# Editing a minibinder against a bacterial CoA-binding domain

The target is a bacterial CoA-binding domain-containing protein: MVTEYSDILKKAKSIAIIGCSANKYRTSYHIASYLKENGYLILPVNPKYDEVLGVRCYDKMADIPEKYPVDIVDIFRNSEYTADMVRQVVDWVGKNGQKPVVWTQMDVSSEEAEALAGEAGLPYVRNECIMVQHERLL

The starting design is a 92-residue minibinder: MFSFRSILLILISATPDPKSRKKLMKLFNKYEDAIDKAEEKGKSEEDFEKIVEKFEKKLLKLLEELIKNSDADGSGELYRFFYFPLLQIMSQ

Computed backbone of the complex, before any changes:
């Protein structure tokens, strides 16, 4: 049942978090904090902030150094913007050949975003809360 | 570590009925929008806590409705065993 997500979450070490908030009342902050607490290296991406949870926050995916491993790109934001975020991921992997899992949070996925990820050969998770799925593995 | 957000996310993921799941998701989106707007206005931490309290009450009312409806359609065993312990925690 959760075997599909089990391998992804157990193998991953670094997670880029697009739309990660620095506000502790936002869900993206709560989930980022959970991931960091559980041993993942987080790479927050949000042009609103310079720092989140004590680590550098990048303006956009392109600002993450090409040599940094990224195993999962966890996307928070309105579904109308998700395709643009996936385009940023696709451009970034075009520079380094990595194949991160594109992970869309609840109500984030769109048909265009999923198609873009598929065309680039990236695994795609549709509308799942990564924290809930990680808790199910324990 | 039972926060309102954790409970709501768990419920959305675990709710099999699409209509009930949509109601929970709508509540979640309204909460996130309320926090976003309060942040844009520079509201205080006290104001954020009041928003959390408001939505906790809304979630409790919604859960009571969902449990009542699941009893009526014969699916109450799943909702009762899963939702009822969460209601007890949140109603304290």
């Amino acid at each position: 049942m959760v075997t599909e997500y089990s391998d992804i979450l157990k193998k991953a070490k670094s997670i880029a978090i697009i739309g990660c908030s620095a506000n502790k009342y936002r869900t993206s902050y709560h989930i980022a904090s959970y991931l960091k607490e559980n041993g993942y290296l987080i790479l927050p991406v949000n042009p609103k902030y310079d720092e989140v949870l004590g680590v550098r926050c990048y303006d956009k995916m392109a600002d993450i150094p090409e040599k940094y491993p990224v195993d999962i790109v966890d996307i928070f934001r309105n579904s109308e913007y998700t395709a643009d975020m996936v385009r940023q991921v696709v451009d970034w992997v075009g520079k380094n050949g990595q194949k991160p899992v594109v992970w869309t949070q609840m109500d984030v996925s769109s048909e265009e975003a999923e198609a873009l990820a598929g065309e680039a050969g990236l695994p795609y998770v549709r509308n799942e809360c990564i924290m809930v799925q990680h808790e199910r593995l324990l | 570590m039972f926060s309102f957000r954790s409970i709501l996310l768990i419920l959305i993921s675990a709710t099999p009925d699409p209509k009930s799941r949509k109601k929970l998701m709508k509540l979640f989106n309204k909460y996130e929008d309320a926090i976003d707007k309060a942040e844009e206005k520079g509201k205080s931490e006290e104001d954020f806590e009041k928003i959390v309290e408001k939505f906790e009450k809304k979630l409790l009312k919604l859960l009571e409705e969902l449990i009542k409806n699941s009893d009526a359609d014969g699916s109450g065993e799943l909702y009762r065993f899963f939702y009822f312990p969460l209601l007890q925690i949140m109603s304290q």

The site on the target includes a loop running from Ala22 to Arg26, followed by helical Thr27, His30 and Ile31. Other loops contribute Lys48, Tyr49, Met106, Asp107 and Cys129, and another helix supplies Met131, Val132 and Glu135. The binder meets this surface with three helices.

All structures and outcomes here are computed predictions, untested by experiment. Each round edits the baseline, the best design so far.

## 1. E32A + F48N

What happens when the binder's Glu32, in helix 2, becomes alanine and Phe48, in helix 3, becomes asparagine?

Result: The design ranks far worse, and no reliable bound structure emerges. In the baseline, Glu32 forms a salt bridge with target Arg26 and hydrogen-bonds to both the side chain and backbone of Thr27, while Phe48 rests against target Tyr25. Losing either the carboxylate or the ring could be responsible.

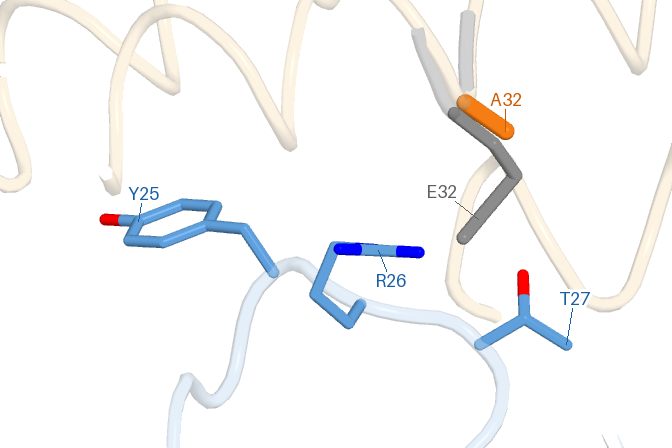
E32A is laid onto the earlier pose near target Tyr25, Arg26 and Thr27, with the old side chain gray, the new one orange and target residues blue. Throughout, dashed lines are the polar contacts of just the one model drawn; the text counts only contacts that most of the models share.

## 2. E32D

What if binder position 32 keeps its charge but is one carbon shorter?

Result: Predicted affinity decreases. Asp32 retains one hydrogen bond to target Thr27 but loses the backbone bond, the packing and the Arg26 salt bridge. New contacts from binder Glu39 to Arg26 and from Leu9 to target Met131 do not compensate. Charge alone appears insufficient here.

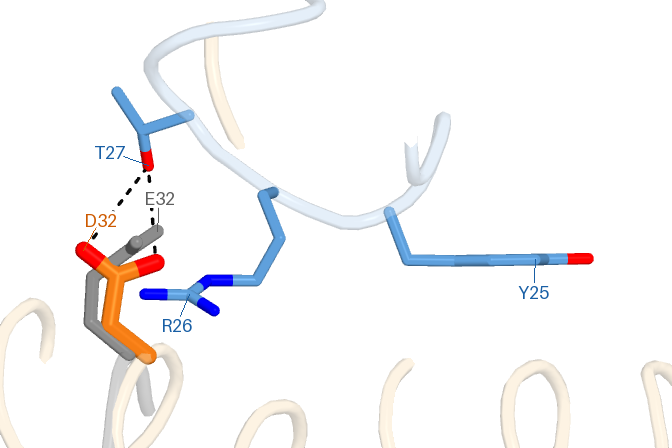
E32D is shown with target Tyr25, Arg26 and Thr27.

## 3. E32I + I35F

How does helix 2 fare with isoleucine at 32 and phenylalanine at 35?

Result: It ranks far worse, with no dependable placement on the target. Isoleucine cannot reproduce Glu32's polar bonds, and phenylalanine may crowd the space where binder Ile35 meets target Tyr25 and Arg26. The two effects cannot be separated.

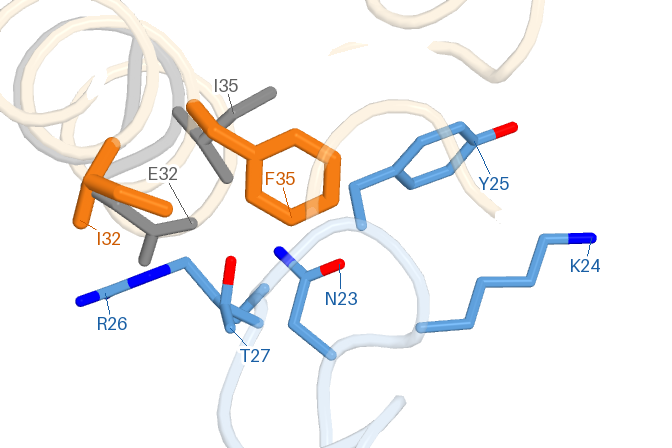
E32I and I35F are laid onto the earlier pose beside target Asn23 through Thr27.

## 4. S13N + E49P

What follows from asparagine at 13 in helix 1 and proline at 49 in helix 3?

Result: The ranking is about the same, and the baseline stays. Binder Ser13 only grazes the target, whereas Asn13 lies against Val132 and hydrogen-bonds to Gln133. Pro49 still touches target Tyr25 but lacks Glu49's hydrogen bond to it. Elsewhere, binder Ser6, Glu39 and Glu45 lose hydrogen bonds, while Glu39 gains a salt bridge to Arg26. Gains and losses may cancel.

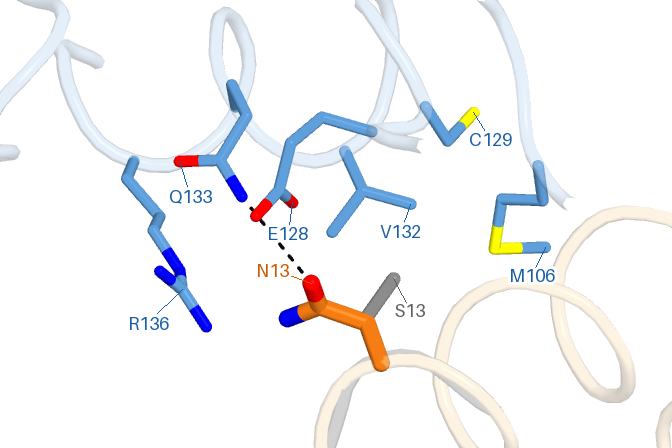
S13N is shown with target residues including Val132 and Gln133.

## 5. N29A + Y31F

What is the effect of trimming two polar groups from helix 2?

Result: The pair is expected to reduce affinity. Ala29 cannot make Asn29's hydrogen bond to target Asp107. Phe31 lacks the hydroxyl through which Tyr31 bonds to the backbone of target Tyr25, and now hardly reaches that residue. Binder Glu32 also stops packing against Thr27. The lost bonds are a plausible cause, though neither is tested alone.

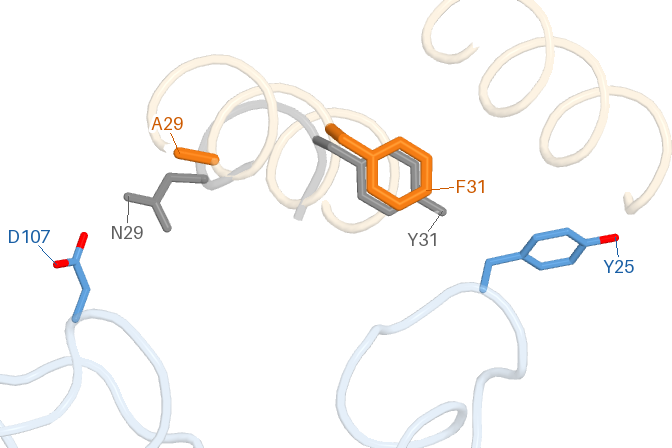
Y31F and N29A are shown with target Tyr25 and Asp107.

## 6. I12E + V52Y

How does the design respond to an acid at 12 in helix 1 and a ring at 52 in helix 3?

Result: Predicted affinity is essentially unchanged, so neither edit is kept. Glu12 preserves Ile12's contact with target Met106 and adds Cys129 and Val132, but approaches the like-charged Glu128. Tyr52 meets target Tyr25, as valine does. The binder shifts: its Arg5 leaves Lys24 and Tyr25 for Met131, and its Phe4 settles against Tyr25 and His30. A similar ranking can conceal a rearranged interface.

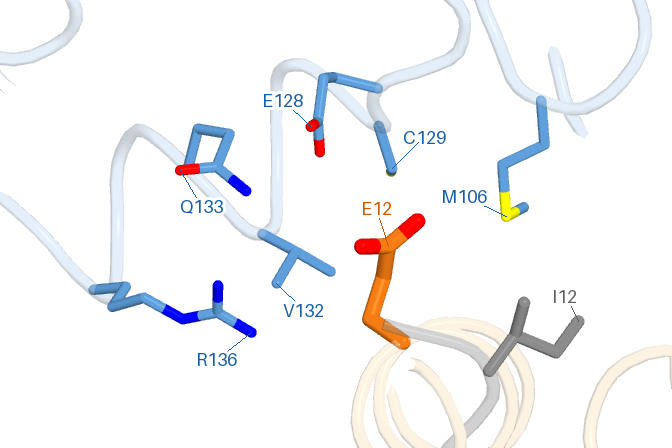
I12E is shown with target residues including Met106, Glu128, Cys129 and Val132.

## 7. L9Y + I35D

What if Leu9 in helix 1 becomes tyrosine and Ile35 in helix 2 becomes aspartate?

Result: This variant ranks far worse and yields no trustworthy complex. Binder Leu9 normally nestles against target Met106 and Cys129, where tyrosine may be too bulky. Asp35 replaces the hydrocarbon facing Tyr25 and Arg26 with a charge that is costly to bury. Either edit could account for the drop.

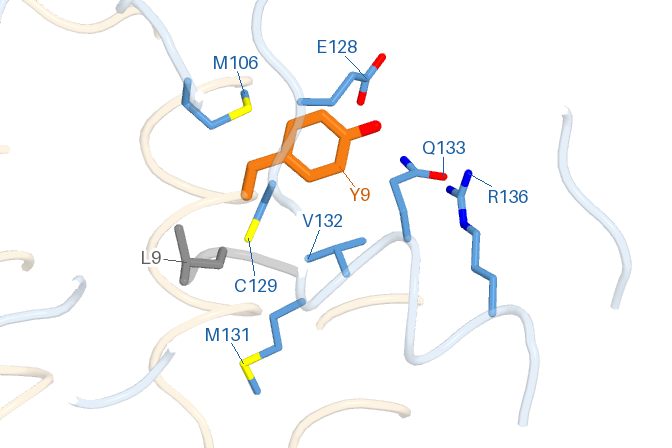
L9Y is shown with target residues including Met106, Cys129 and Met131.

## 8. M25W + E49F

What do aromatic side chains do at 25 in helix 2 and 49 in helix 3?

Result: Predicted affinity decreases sharply. Binder Trp25 touches target Met106 and Asp107, just as methionine does. Phe49 gives up Glu49's hydrogen bond and most of its contact with target Tyr25, and binder Glu32 loses its packing on Thr27. Pro49 also lacks that bond in round 4 without a net penalty, so the bond alone is an unlikely explanation. Lost packing or a poor fit of either ring may matter more.

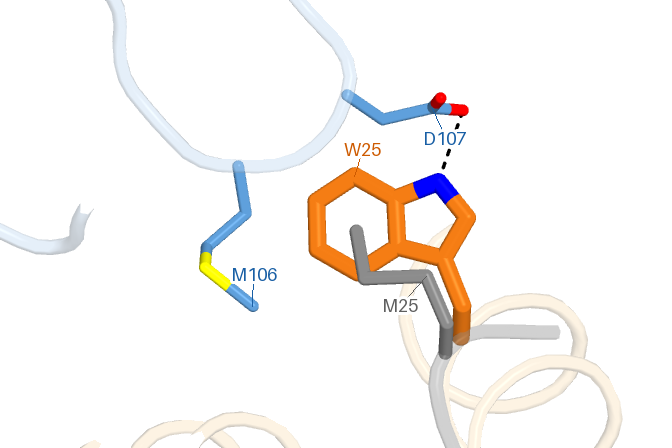
M25W is shown with target Met106 and Asp107.

## 9. E39W

What happens when tryptophan replaces Glu39 in helix 2?

Result: The edit is expected to enhance affinity, and it enters the baseline. Trp39 keeps the contact with target Asn23 but drops glutamate's hydrogen bond to Tyr49. Binder Glu32 and Asp36 now pack against Arg26, and Leu9 against Thr27, while Arg5's packing on Tyr25 and Asn29's bond to Asp107 disappear. The broad ring may seat helix 2 more snugly along the target loop, outweighing those losses.

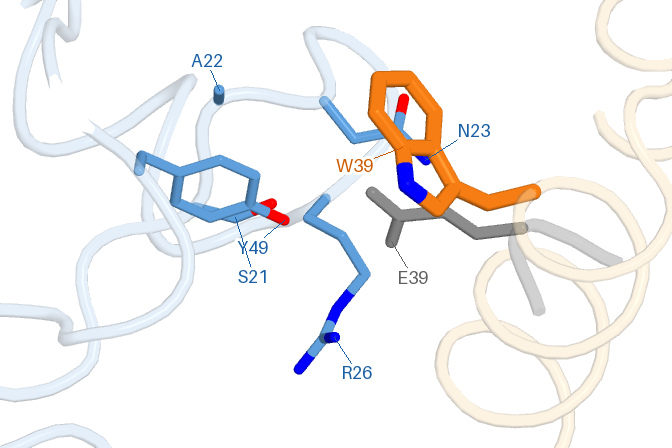
E39W is shown with target Ser21, Ala22, Asn23, Arg26 and Tyr49.

## 10. F48Y + D73G

What comes of adding a hydroxyl at 48 in helix 3 and placing glycine at 73 in a loop?

Result: The design ranks about level with the baseline, and neither edit is carried forward. Binder Tyr48 keeps the ring contact with target Tyr25 and adds a hydrogen bond to Asn23. Position 73 has no lasting target contact either way. The extra bond may simply replace one made with water.

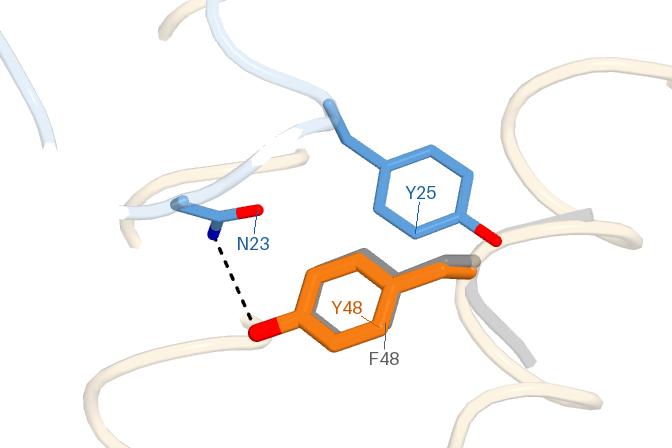
F48Y is shown with target Asn23 and Tyr25.

## 11. D36Y + F48V

How do tyrosine at 36 in helix 2 and valine at 48 in helix 3 compare with the baseline?

Result: They rank far worse, and the bound arrangement becomes uncertain. Tyrosine cannot replace binder Asp36's salt bridge with target Arg26, and valine offers Tyr25 less surface than Phe48 does. As in round 1, an acid and a ring vanish together, so their contributions remain entangled.

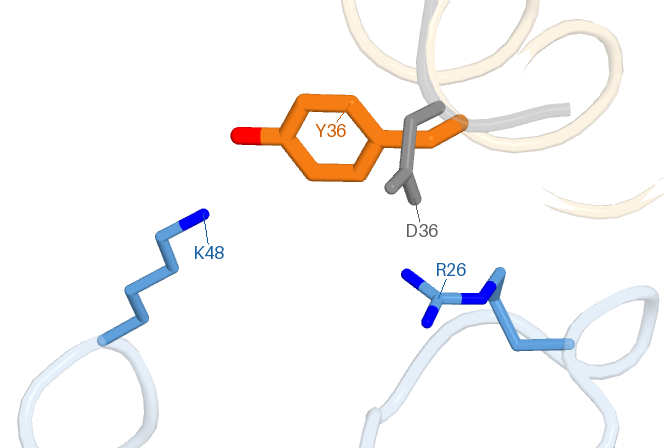
D36Y is laid onto the earlier pose beside target Arg26 and Lys48.

## 12. R5L + A72N

What if Arg5 in helix 1 becomes leucine and Ala72 in a loop becomes asparagine?

Result: Predicted affinity increases, and both edits join the baseline. Binder Arg5 hydrogen-bonds to the backbone of target Lys24, whereas Leu5 lies against His30. Binder Glu32 loses its packing on Thr27. Leucine may suit the histidine's flat face while removing a positive charge near Lys24 and Arg26. Position 72 makes no sustained target contact, so R5L is the likelier contributor, though it is not isolated.

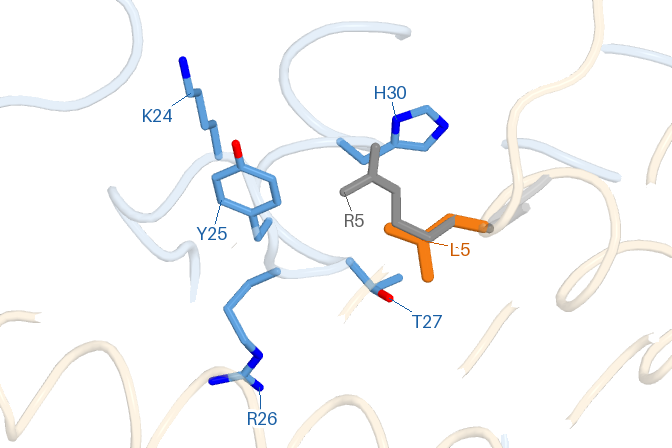
R5L is shown with target Lys24 through Thr27 and His30.

## 13. S6D + F48H

What is the effect of aspartate at 6 in helix 1 with histidine at 48 in helix 3?

Result: The pair is expected to help, and both are carried forward. In the baseline, binder Ser6 only brushes target His30 and Met131. Asp6 hydrogen-bonds to His30, although it sits near the negative Glu135. His48 maintains a ring against target Tyr25. Binder Glu32 regains its packing on Thr27, and Trp39 reaches Ala22. The gain could come from either edit or both.

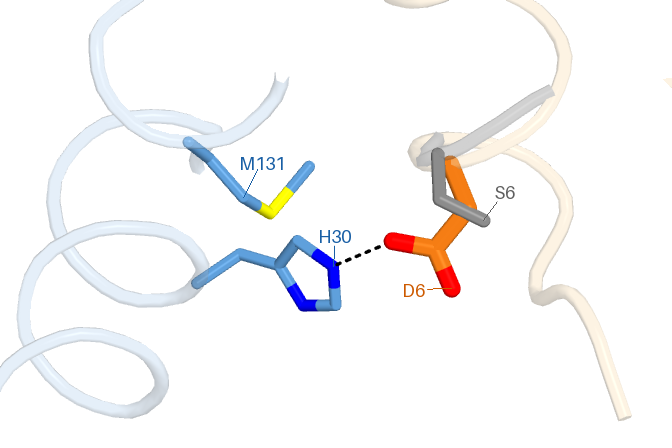
S6D is shown with target His30 and Met131.

## 14. S3T + E32D

How does threonine at loop position 3 combine with aspartate at 32?

Result: The combination ranks worse. Binder Thr3 makes fuller contact with target His30 than serine does. Asp32 keeps the Arg26 salt bridge and one hydrogen bond to Thr27, but loses the backbone bond and packing there. Binder Trp39 also slips from Ala22. Round 2 suggests the shorter acid is responsible.

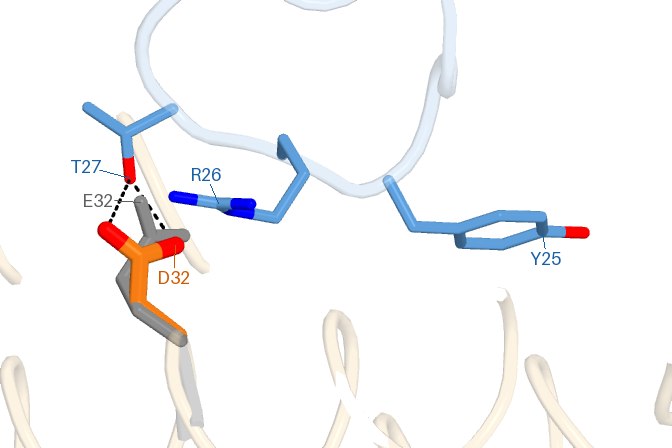
E32D is shown beside target Tyr25, Arg26 and Thr27.

## 15. E32D

What does aspartate at 32 do by itself in the current baseline?

Result: Again, it is expected to hurt. Binder Asp32 keeps the salt bridge and packing with target Arg26 and both hydrogen bonds to Thr27, losing only the packing against Thr27. So small a change in contacts explains little. Glutamate's extra carbon may allow the same bonds with better geometry.

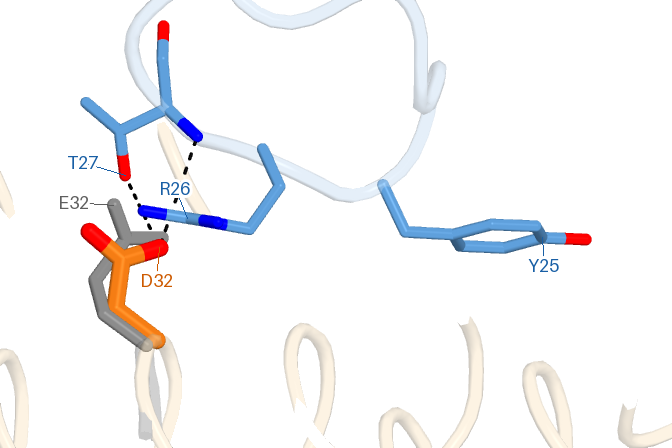
Target Tyr25, Arg26 and Thr27 are drawn around E32D.

## 16. M25I + E32D

What happens when isoleucine at 25 accompanies aspartate at 32 in helix 2?

Result: Predicted affinity decreases, and the baseline stands. Binder Ile25 touches target Asp107 but loses methionine's contact with Met106, while Asp32 behaves as in round 15. Binder Asn29 recovers its bond to Asp107, and Trp39 leaves Ala22. Since E32D ranks worse alone, the effect of M25I is unresolved.

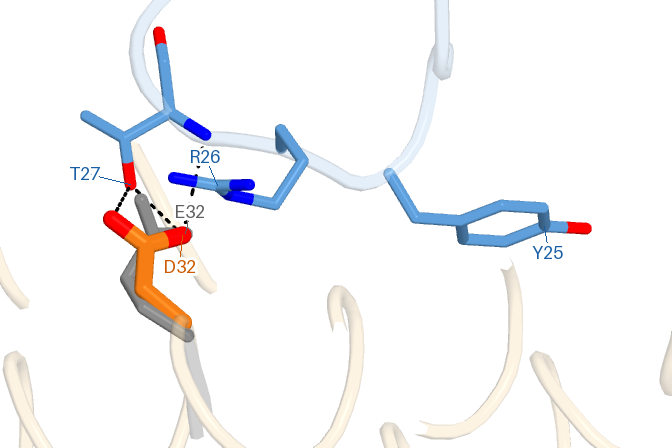
E32D appears with target Tyr25, Arg26 and Thr27.

## The final design and what the target wants

The best design comes from round 13 and carries R5L + S6D + E39W + F48H + A72N. It ranks far better than the start, and its interface is predicted with confidence.

Its sequence is: MFSFLDILLILISATPDPKSRKKLMKLFNKYEDAIDKAWEKGKSEEDHEKIVEKFEKKLLKLLEELIKNSDNDGSGELYRFFYFPLLQIMSQ

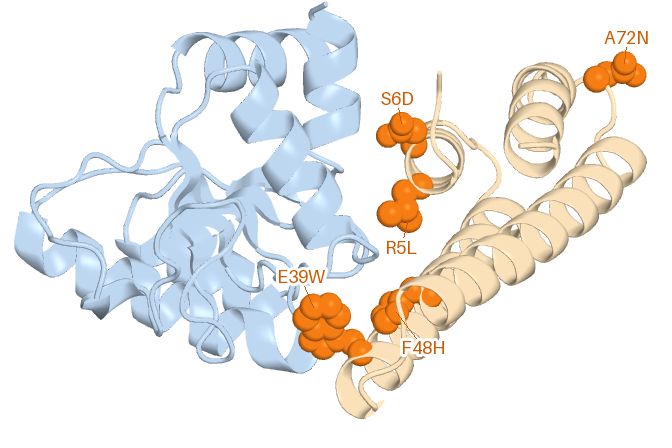
The final complex shows the target in pale blue, the binder in pale orange and the side chains that differ from the start as orange spheres.

The predictions favor a binder that grips the target's Tyr25, Arg26 and Thr27. The clearest preference is glutamate at binder position 32, bridging Arg26 and Thr27, since even aspartate ranks worse each time. Tryptophan at 39, against target Ala22 and Asn23, is the one gain traced to a single edit.

The remaining preferences rest on paired edits or modelled contacts. Binder Asp36 provides a second acid for Arg26. Target Tyr25 is surrounded by binder Ile35, Val52, Glu45, Glu49 and a ring at 48, with Tyr31 bonding to its backbone. At target His30, the favored design offers leucine at 5 and a hydrogen-bond acceptor at 6. Around target Met106, it keeps nonpolar Leu9, Ile12 and Met25.

The predictions argue against shortening or neutralizing Glu32. They also suggest caution with removing Asp36, Tyr31's hydroxyl or the ring at 48, replacing Ile35, and putting aromatic bulk at 9, 25 or 49.